Target (DUF1828 domain-containing protein, *Clostridium*; possibly one domain of it): MEIKFNGQNCNIIFSKYENGNTEFKIYDENGKAILSPTVDIGYKMNKEYVTLKNRDMTDSLGKELQEAGVLLKKMDSVTLEHSGALSIYILTDKARENL
Starting nanobody (VHH): EVQLVESGGGLVQPGGSLRLSCAASGYTSSIFATGWYRQAPGKGREFVAAILSGGLTFYADSVKGRFTISRDNSKNTVYLQMNSLRAEDTAVYYCAARTDVETLSLYWGQGTQVTVSS

Here is the predicted structure of the unmutated complex.
Amino acid sequence: MEIKFNGQNCNIIFSKYENGNTEFKIYDENGKAILSPTVDIGYKMNKEYVTLKNRDMTDSLGKELQEAGVLLKKMDSVTLEHSGALSIYILTDKARENL
Amino acid sequence: EVQLVESGGGLVQPGGSLRLSCAASGYTSSIFATGWYRQAPGKGREFVAAILSGGLTFYADSVKGRFTISRDNSKNTVYLQMNSLRAEDTAVYYCAARTDVETLSLYWGQGTQVTVSS
């Protein structure tokens, strides 16, 4: 799936964790890995859900991926004790075509 | 350290209801997710339902529409309301709490027996 990310043309590639939960990674146009934003919370979720580990409490990554057409809606947020958060999103219909 | 104690199991007729409780103690502020698993005799442990600290819930397909997970934060207790019970719901039900996304380790309760039988 091609997207604009940080003003660059990037590719997002979907895969699965061992339990079947959805994973994705972001690569630049040369195929170099830029970011692995998803985490697995250890509970089986529907394939349209993804969990992001935010680097800070602002959830700027999730908002940028919404603008890029990857994420549709934030469904939940969990504050981690040592700073940062987990954000649970539902994927857009376009992103789901890649599952 | 987190300790979990399940209660509310018992014998019930098909079509009946039970409510299970999972009371957490210890370092409960570290819990970000609590869930229920079940294990029938001779089978592996099966996911049933989970609730995140922010309130989002997830269910196994086999229990969707019949079971409801909920939480009372004032009591550090997670509930599993089980309606329209069937013989295949017979199992030991275990509560599990998660505090670390990277190790995928769970804290487990000792389990509570649910038996659905006429």

Residues are numbered sequentially along each chain as shown. The complexes described here are predicted structures, and every statement about binding comes from the interface scores of a structure prediction model, not from an experiment.

The site on the target combines strands and loops. The strands contribute Tyr49, Lys53, Met75, Asp76, Ser77, Val78, Leu86 and Ile88; the loops contribute the run from Val39 to Asn46, together with Leu80 and Glu81. The surface therefore offers greasy patches, an exposed tyrosine at Tyr43, and charges of both signs. The nanobody can address it with its three variable loops, CDR1, CDR2 and CDR3, and with neighbouring framework residues. Each mutant below is compared with the parent sequence, meaning the best design found up to that point.

## T57A, in CDR2

The first mutation replaces Thr57, near the end of CDR2, with alanine, exchanging a small polar side chain for a smaller nonpolar one. The model does not place the starting nanobody on the target with confidence, so no reliable contact can be assigned to Thr57.

Predicted binding is stronger, and T57A becomes the parent sequence. Ala57 itself has no lasting contact with the target. Any benefit is presumably indirect, and the contacts do not show how it arises.

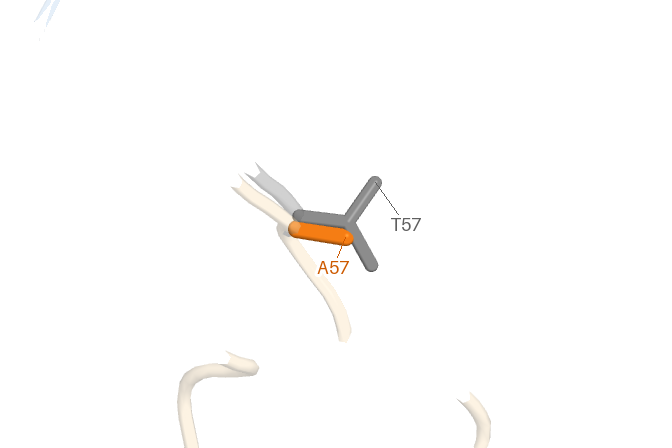
Close-up of T57A, with the old side chain in gray and the new one in orange; no target residue, which would be blue, lies close enough to be drawn. Only one of the repeated predictions is pictured each time, with dashes for its possible hydrogen bonds; the description keeps to bonds found in a majority of the models.

## E102Y, in CDR3

In the parent sequence, Glu102 of CDR3 forms a salt bridge with the target's Lys53. The mutation puts tyrosine there, giving up the negative charge for a large aromatic ring with a hydroxyl group.

Computed binding is essentially unchanged, and the parent sequence stays as it was. Tyr102 hydrogen-bonds to Lys53 and also lies against it. These contacts probably compensate for the lost charge pairing.

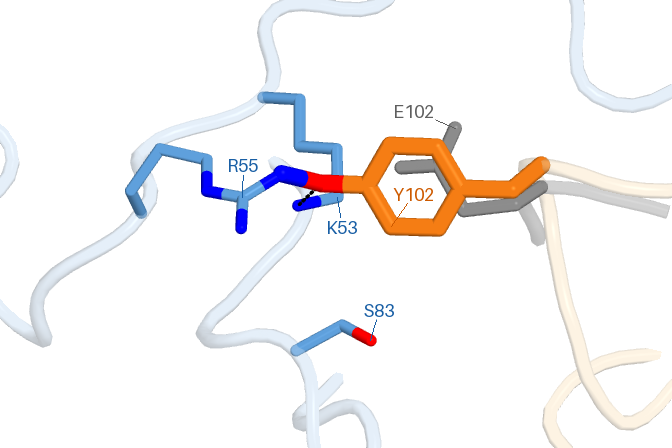
Close-up of E102Y beside the target's Lys53, Arg55 and Ser83.

## R98L, in CDR3

Arg98 reaches from CDR3 to the loop around Gly42, where its side chain hydrogen-bonds to the backbone of Gly42 and rests against Gly42 and Tyr43. Leucine keeps some of the bulk but has neither the charge nor any hydrogen-bonding group.

The mutant falls far behind in the prediction and is not kept. The model no longer finds a placement it trusts, so no new contacts can be read. A likely reason is that leucine cannot replace arginine's polar interaction with the loop backbone.

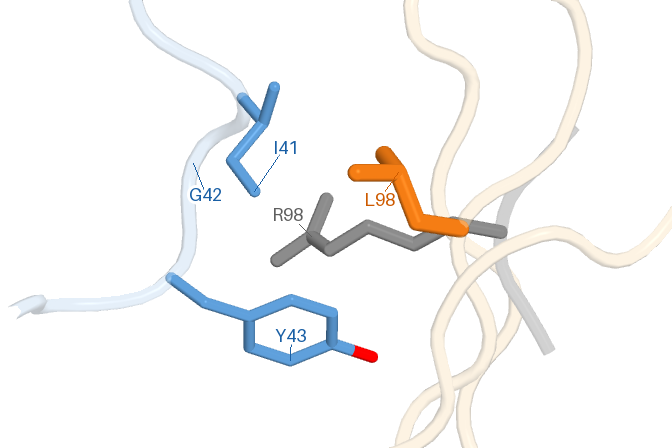
Close-up of R98L beside the target's Ile41, Gly42 and Tyr43.

## L52Y, in CDR2

Leu52 sits in CDR2 against two greasy strand residues of the target, Val78 and Ile88. The mutation introduces tyrosine, which is larger and carries a polar hydroxyl.

Predicted binding is much weaker, and the parent sequence is retained. Confidence in the complex is lost, leaving no dependable contacts for Tyr52. Perhaps the greasy patch has no room for the bulkier, partly polar side chain.

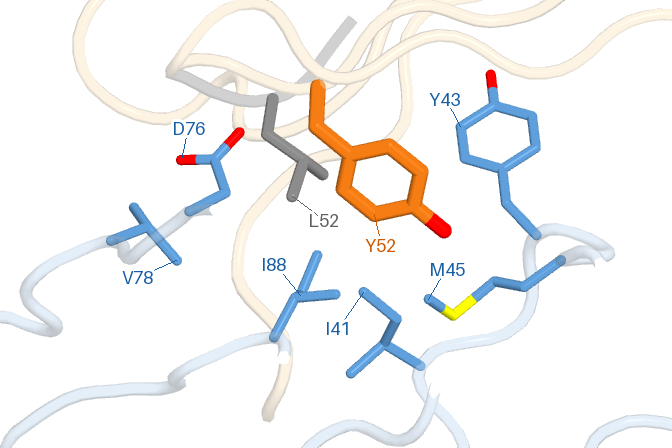
Close-up of L52Y beside the target's Ile41, Tyr43, Met45, Asp76, Val78 and Ile88.

## A50I, in CDR2

Ala50, at the start of CDR2, makes a small contact with the target's Tyr43. Isoleucine is also nonpolar but considerably larger.

Computed binding goes down, and the mutation is dropped. Ile50 still touches Tyr43, and there are gains elsewhere: Phe32 meets Val78, the backbone of Gly54 hydrogen-bonds to Asp76, and Phe58 reaches Asn46. Against these, Arg98 loses both its hydrogen bond to the Gly42 backbone and its packing there, and Leu104 leaves Ile41. The added bulk may disturb the fit near Tyr43.

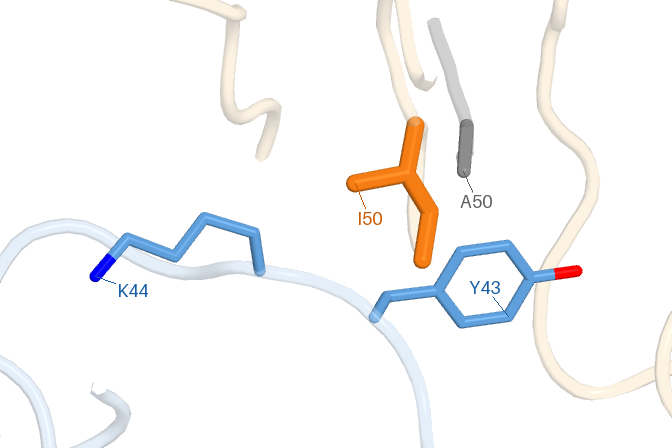
Close-up of A50I beside the target's Tyr43 and Lys44.

## L106Y, in CDR3

Leu106 lies towards the end of CDR3 and has no lasting contact with the target in the parent sequence. The mutation gives this position an aromatic ring and a hydroxyl group.

The mutant is predicted to bind far more tightly, and T57A/L106Y becomes the parent sequence. The Tyr106 side chain hydrogen-bonds to the backbone of Gly42 and packs against Gly42 and Tyr43. Nearby, Arg98 now hydrogen-bonds to the backbone of Ile41 instead of Gly42, the backbone of Ala96 bonds to Tyr43, and Phe47 meets Lys44, while Val101 moves off Leu80. Tyrosine probably suits this spot because it can offer both aromatic packing and a hydrogen bond.

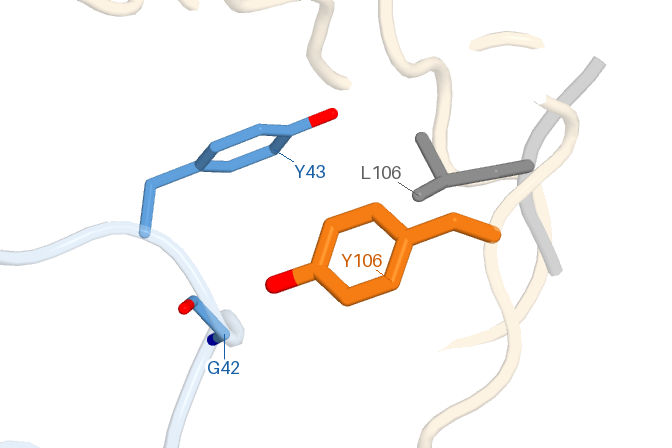
Close-up of L106Y beside the target's Gly42 and Tyr43.

## A33P, in CDR1

Ala33 of CDR1 rests against the target's Tyr43. Proline is larger, and its ring restricts the binder's backbone.

Binding is predicted to be weaker, so the parent sequence stands. Yet Pro33 touches more of the target, packing on Tyr43, Val78 and Leu80, with a backbone hydrogen bond to Tyr43. Ser53 also gains contacts with Val78 and Thr79. Meanwhile, Tyr27 loses its hydrogen bond and packing with Glu81, and Phe32 shifts from Ile41 to Glu81. The larger residue possibly costs more in displaced neighbours than it earns.

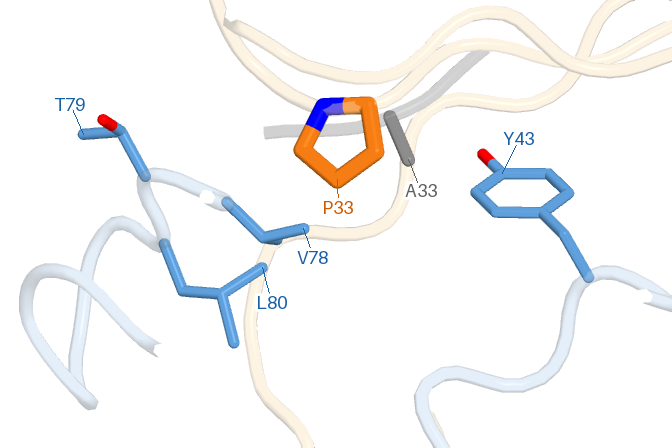
Close-up of A33P beside the target's Tyr43, Val78, Thr79 and Leu80.

## G35Q, in CDR1

Gly35, at the end of CDR1, has only a marginal contact with Tyr43. Glutamine would add a long polar side chain where there was none.

The mutant comes out far behind in the prediction and is discarded. The model loses its confident placement, so the role of Gln35 cannot be described. Its size and polarity are the plausible problem at so confined a position.

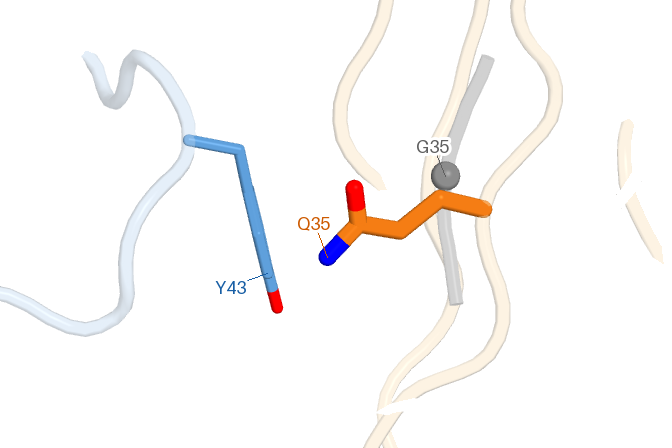
Close-up of G35Q beside the target's Tyr43.

## A50F, in CDR2

The next mutation returns to Ala50, still in contact with Tyr43, and installs a large aromatic side chain.

Computed binding drops sharply, and the parent sequence is unchanged. Phe50 packs on Ile41, Tyr43 and Met45, and Val101 picks up Ile41. More contact thus accompanies a much poorer prediction. As with isoleucine, excess size is the likely difficulty.

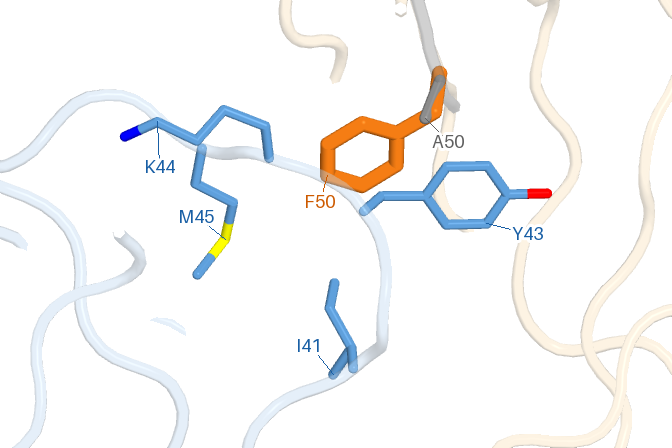
Close-up of A50F beside the target's Ile41, Tyr43, Lys44 and Met45.

## R98D, in CDR3

In the current parent sequence, the side chain of Arg98 hydrogen-bonds to the backbone of Ile41 and packs on Tyr43. Aspartate is shorter and reverses the charge.

Predicted binding is far weaker, and arginine stays. No trustworthy placement remains from which to read contacts. Aspartate probably lacks the length and the positive charge that serve arginine here.

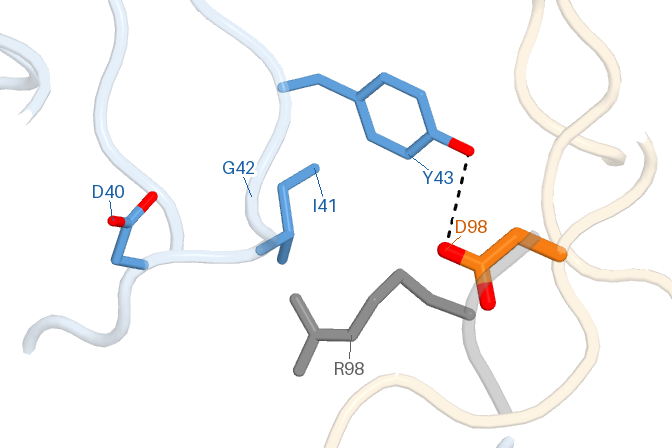
Close-up of R98D beside the target's Asp40, Ile41, Gly42 and Tyr43.

## F32I, in CDR1

Phe32 of CDR1 packs among the target's Ile41, Leu80 and Leu86. Isoleucine is greasy too, but smaller and not aromatic.

The mutant comes out behind in the prediction, and phenylalanine is kept. Ile32 holds on to Ile41 and meets Val78, but no longer reaches Leu80 or Leu86. Leu52 and Val101 both gain Ile41, the latter giving up Lys53. The smaller side chain presumably fills the greasy surface less well.

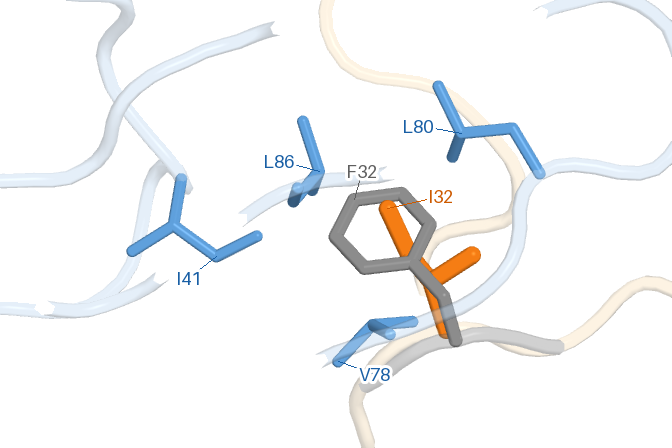
Close-up of F32I beside the target's Ile41, Val78, Leu80 and Leu86.

## F58D, in CDR2

Phe58, at the far end of CDR2, lies against Met45 and Tyr49. The mutation replaces its ring with a short, negatively charged side chain.

Computed binding goes down by a large margin, and the mutation is rejected. The modelled complex loses its confidence, and with it any readable contact. A charged group is a poor substitute for an aromatic ring against methionine and tyrosine, which likely explains the loss.

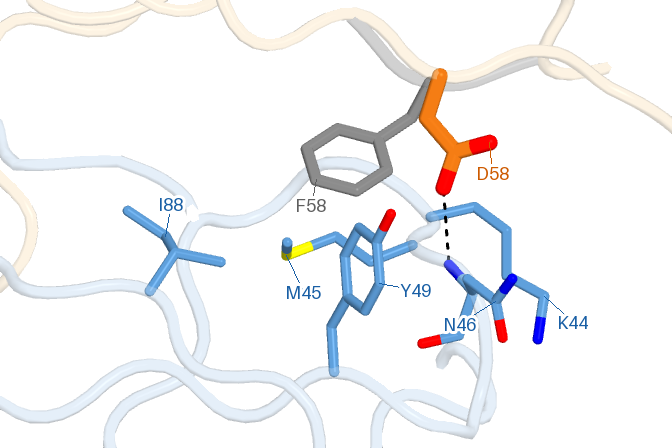
Close-up of F58D beside the target's Lys44, Met45, Asn46, Tyr49 and Ile88.

## L56N, in CDR2

Leu56 of CDR2 packs on Tyr49, Asp76 and Ile88, while its backbone hydrogen-bonds to Asp76. Asparagine is slightly smaller and polar.

The mutant is predicted to bind much more weakly, and the parent sequence holds. Asn56 makes a side-chain hydrogen bond to Asp76 and packs there, but the backbone bond and the contacts with Tyr49 and Ile88 disappear. Phe32 also leaves Ile41 and Phe58 leaves Tyr49, while Glu102 packs on Lys53. The new polar contact apparently does not repay the lost greasy ones.

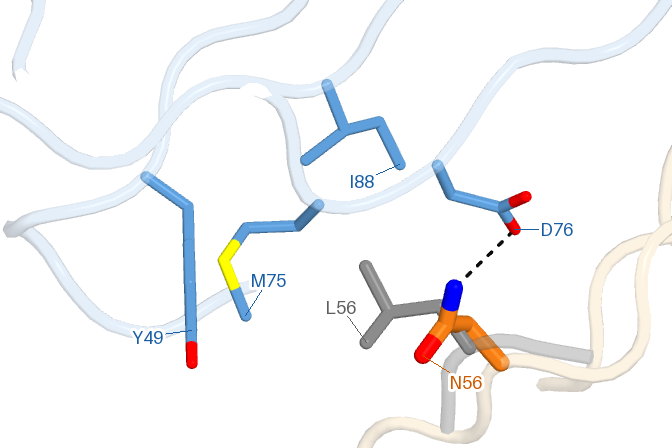
Close-up of L56N beside the target's Tyr49, Met75, Asp76 and Ile88.

## A33G, in CDR1

Ala33, which touches Tyr43, is now changed to glycine, removing the side chain altogether.

Predicted binding is stronger, and T57A/L106Y/A33G becomes the parent sequence. The backbone of Gly33 hydrogen-bonds to Tyr43 in place of the former packing. Leu56 additionally meets Met75, and the backbone of Arg98 bonds to Tyr43. Taken with the proline result, this suggests that minimal bulk suits position 33.

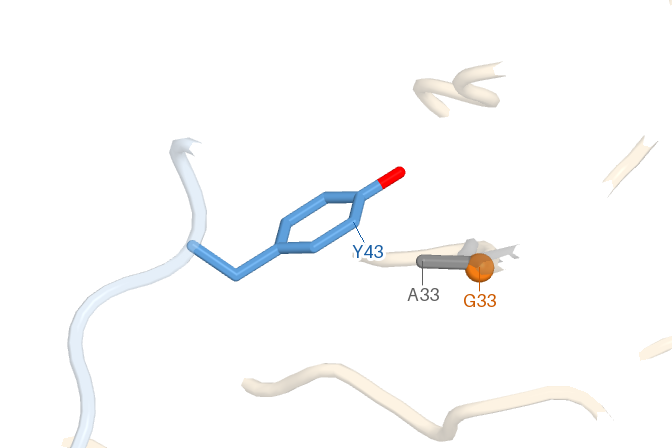
Close-up of A33G beside the target's Tyr43.

## A96I, in CDR3

Ala96, at the base of CDR3, hydrogen-bonds to Tyr43 through its backbone. Isoleucine leaves that backbone group in place but adds a much larger side chain.

Computed binding falls steeply, and alanine is retained. The backbone bond survives and Tyr37 gains a hydrogen bond to the Gly42 backbone, but Tyr106 loses all its contacts with Gly42 and Tyr43. Isoleucine's bulk may well push the surrounding loop out of place.

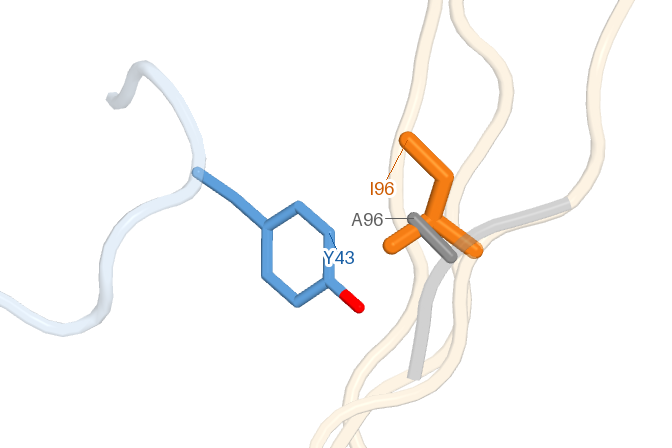
Close-up of A96I beside the target's Tyr43.

## G54R, in CDR2

Gly54, at the tip of CDR2, only grazes Asp76, Ser77 and Val78. Arginine brings length and a positive charge close to an acidic target residue.

Even so, the prediction is for weaker binding, and glycine stays. Arg54 hydrogen-bonds to Ser77 rather than Asp76, and the neighbouring Gly55 loses its backbone hydrogen bond to Asp76. The large side chain probably disturbs a close approach by the loop.

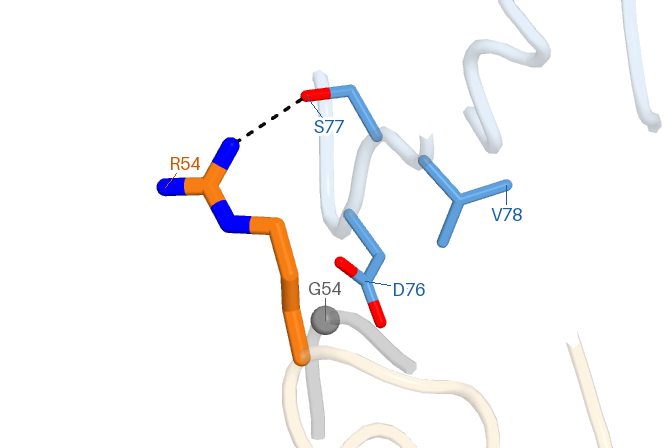
Close-up of G54R beside the target's Asp76, Ser77 and Val78.

## A96G, in CDR3

Ala96 still offers its backbone hydrogen bond to Tyr43. This mutation goes the other way in size, trimming the side chain to nothing.

The mutant lands far behind in the prediction, and the parent sequence is unaltered. Gly96 keeps the hydrogen bond, but Tyr106 no longer packs on Gly42, and Phe32 leaves Val78. Since isoleucine also fails in the prediction, alanine's intermediate size may be what supports the loop.

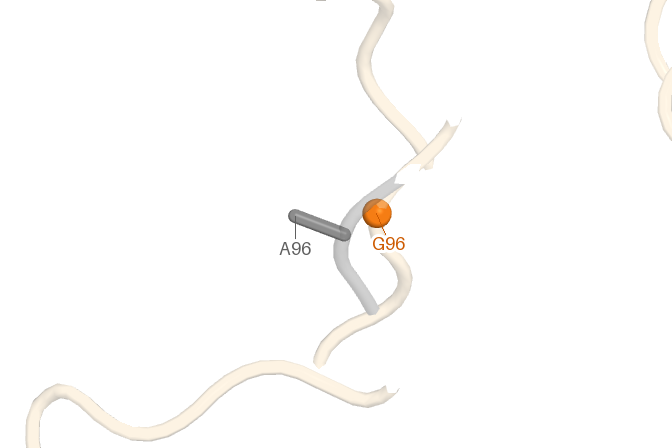
Close-up of A96G, with no target residue close enough to be drawn.

## S53M, in CDR2

Ser53 of CDR2 makes only a fleeting contact with Val78. Methionine is longer and greasier, and so might be expected to reach further.

Predicted binding is about the same, and serine is kept. Met53 touches Val78 as lightly as serine did, which fits the lack of change.

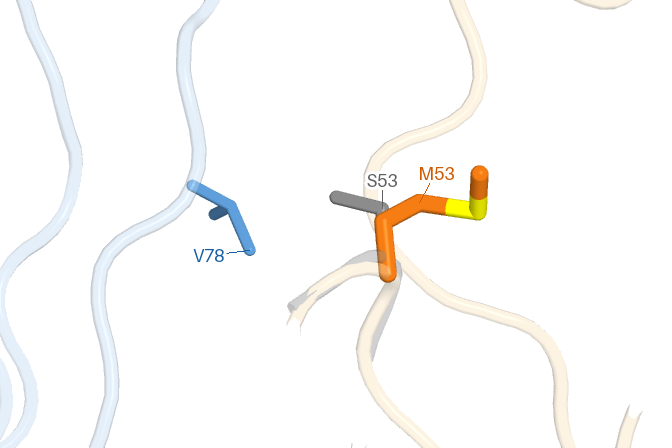
Close-up of S53M beside the target's Val78.

## The final design and what the target wants

The best design overall is T57A/L106Y/A33G, predicted to bind far more tightly than the starting nanobody: EVQLVESGGGLVQPGGSLRLSCAASGYTSSIFGTGWYRQAPGKGREFVAAILSGGLAFYADSVKGRFTISRDNSKNTVYLQMNSLRAEDTAVYYCAARTDVETLSYYWGQGTQVTVSS

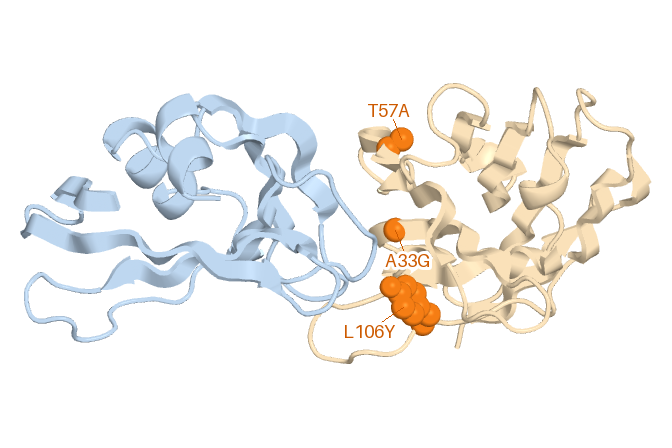
The whole final complex, with the target in pale blue, the nanobody in pale orange and the side chains that differ from the start as orange spheres.

The predictions favor a binder that closes around Tyr43 and its loop while covering the greasy strands beside it. At position 106, tyrosine is much preferred to leucine, apparently for its combined packing and hydrogen bond to the Gly42 backbone. Position 98 calls for arginine, which reaches the loop backbone as neither leucine nor aspartate seems able to.

Close to Tyr43, size matters. Glycine is favored at 33 and 35, and alanine at 50 and 96, where larger side chains score worse even when they add contacts. At 96, glycine does poorly too.

Over the greasy surface, the predictions favor phenylalanine at 32 and 58 and leucine at 52 and 56. Polar or charged replacements do badly there, and at 32 even the smaller isoleucine costs something. At the tip of CDR2, glycine at 54 is preferred to arginine, perhaps because it lets Gly55 keep its backbone bond to Asp76.

Elsewhere there is more freedom. Position 102 accepts glutamate or tyrosine facing Lys53, and position 53 accepts serine or methionine. Alanine at 57 is favored over threonine, for reasons the contacts leave open. Tyr27, Tyr37, Phe47 and Val101 also touch the target in the final model, but no mutation tests them, so their importance remains unknown.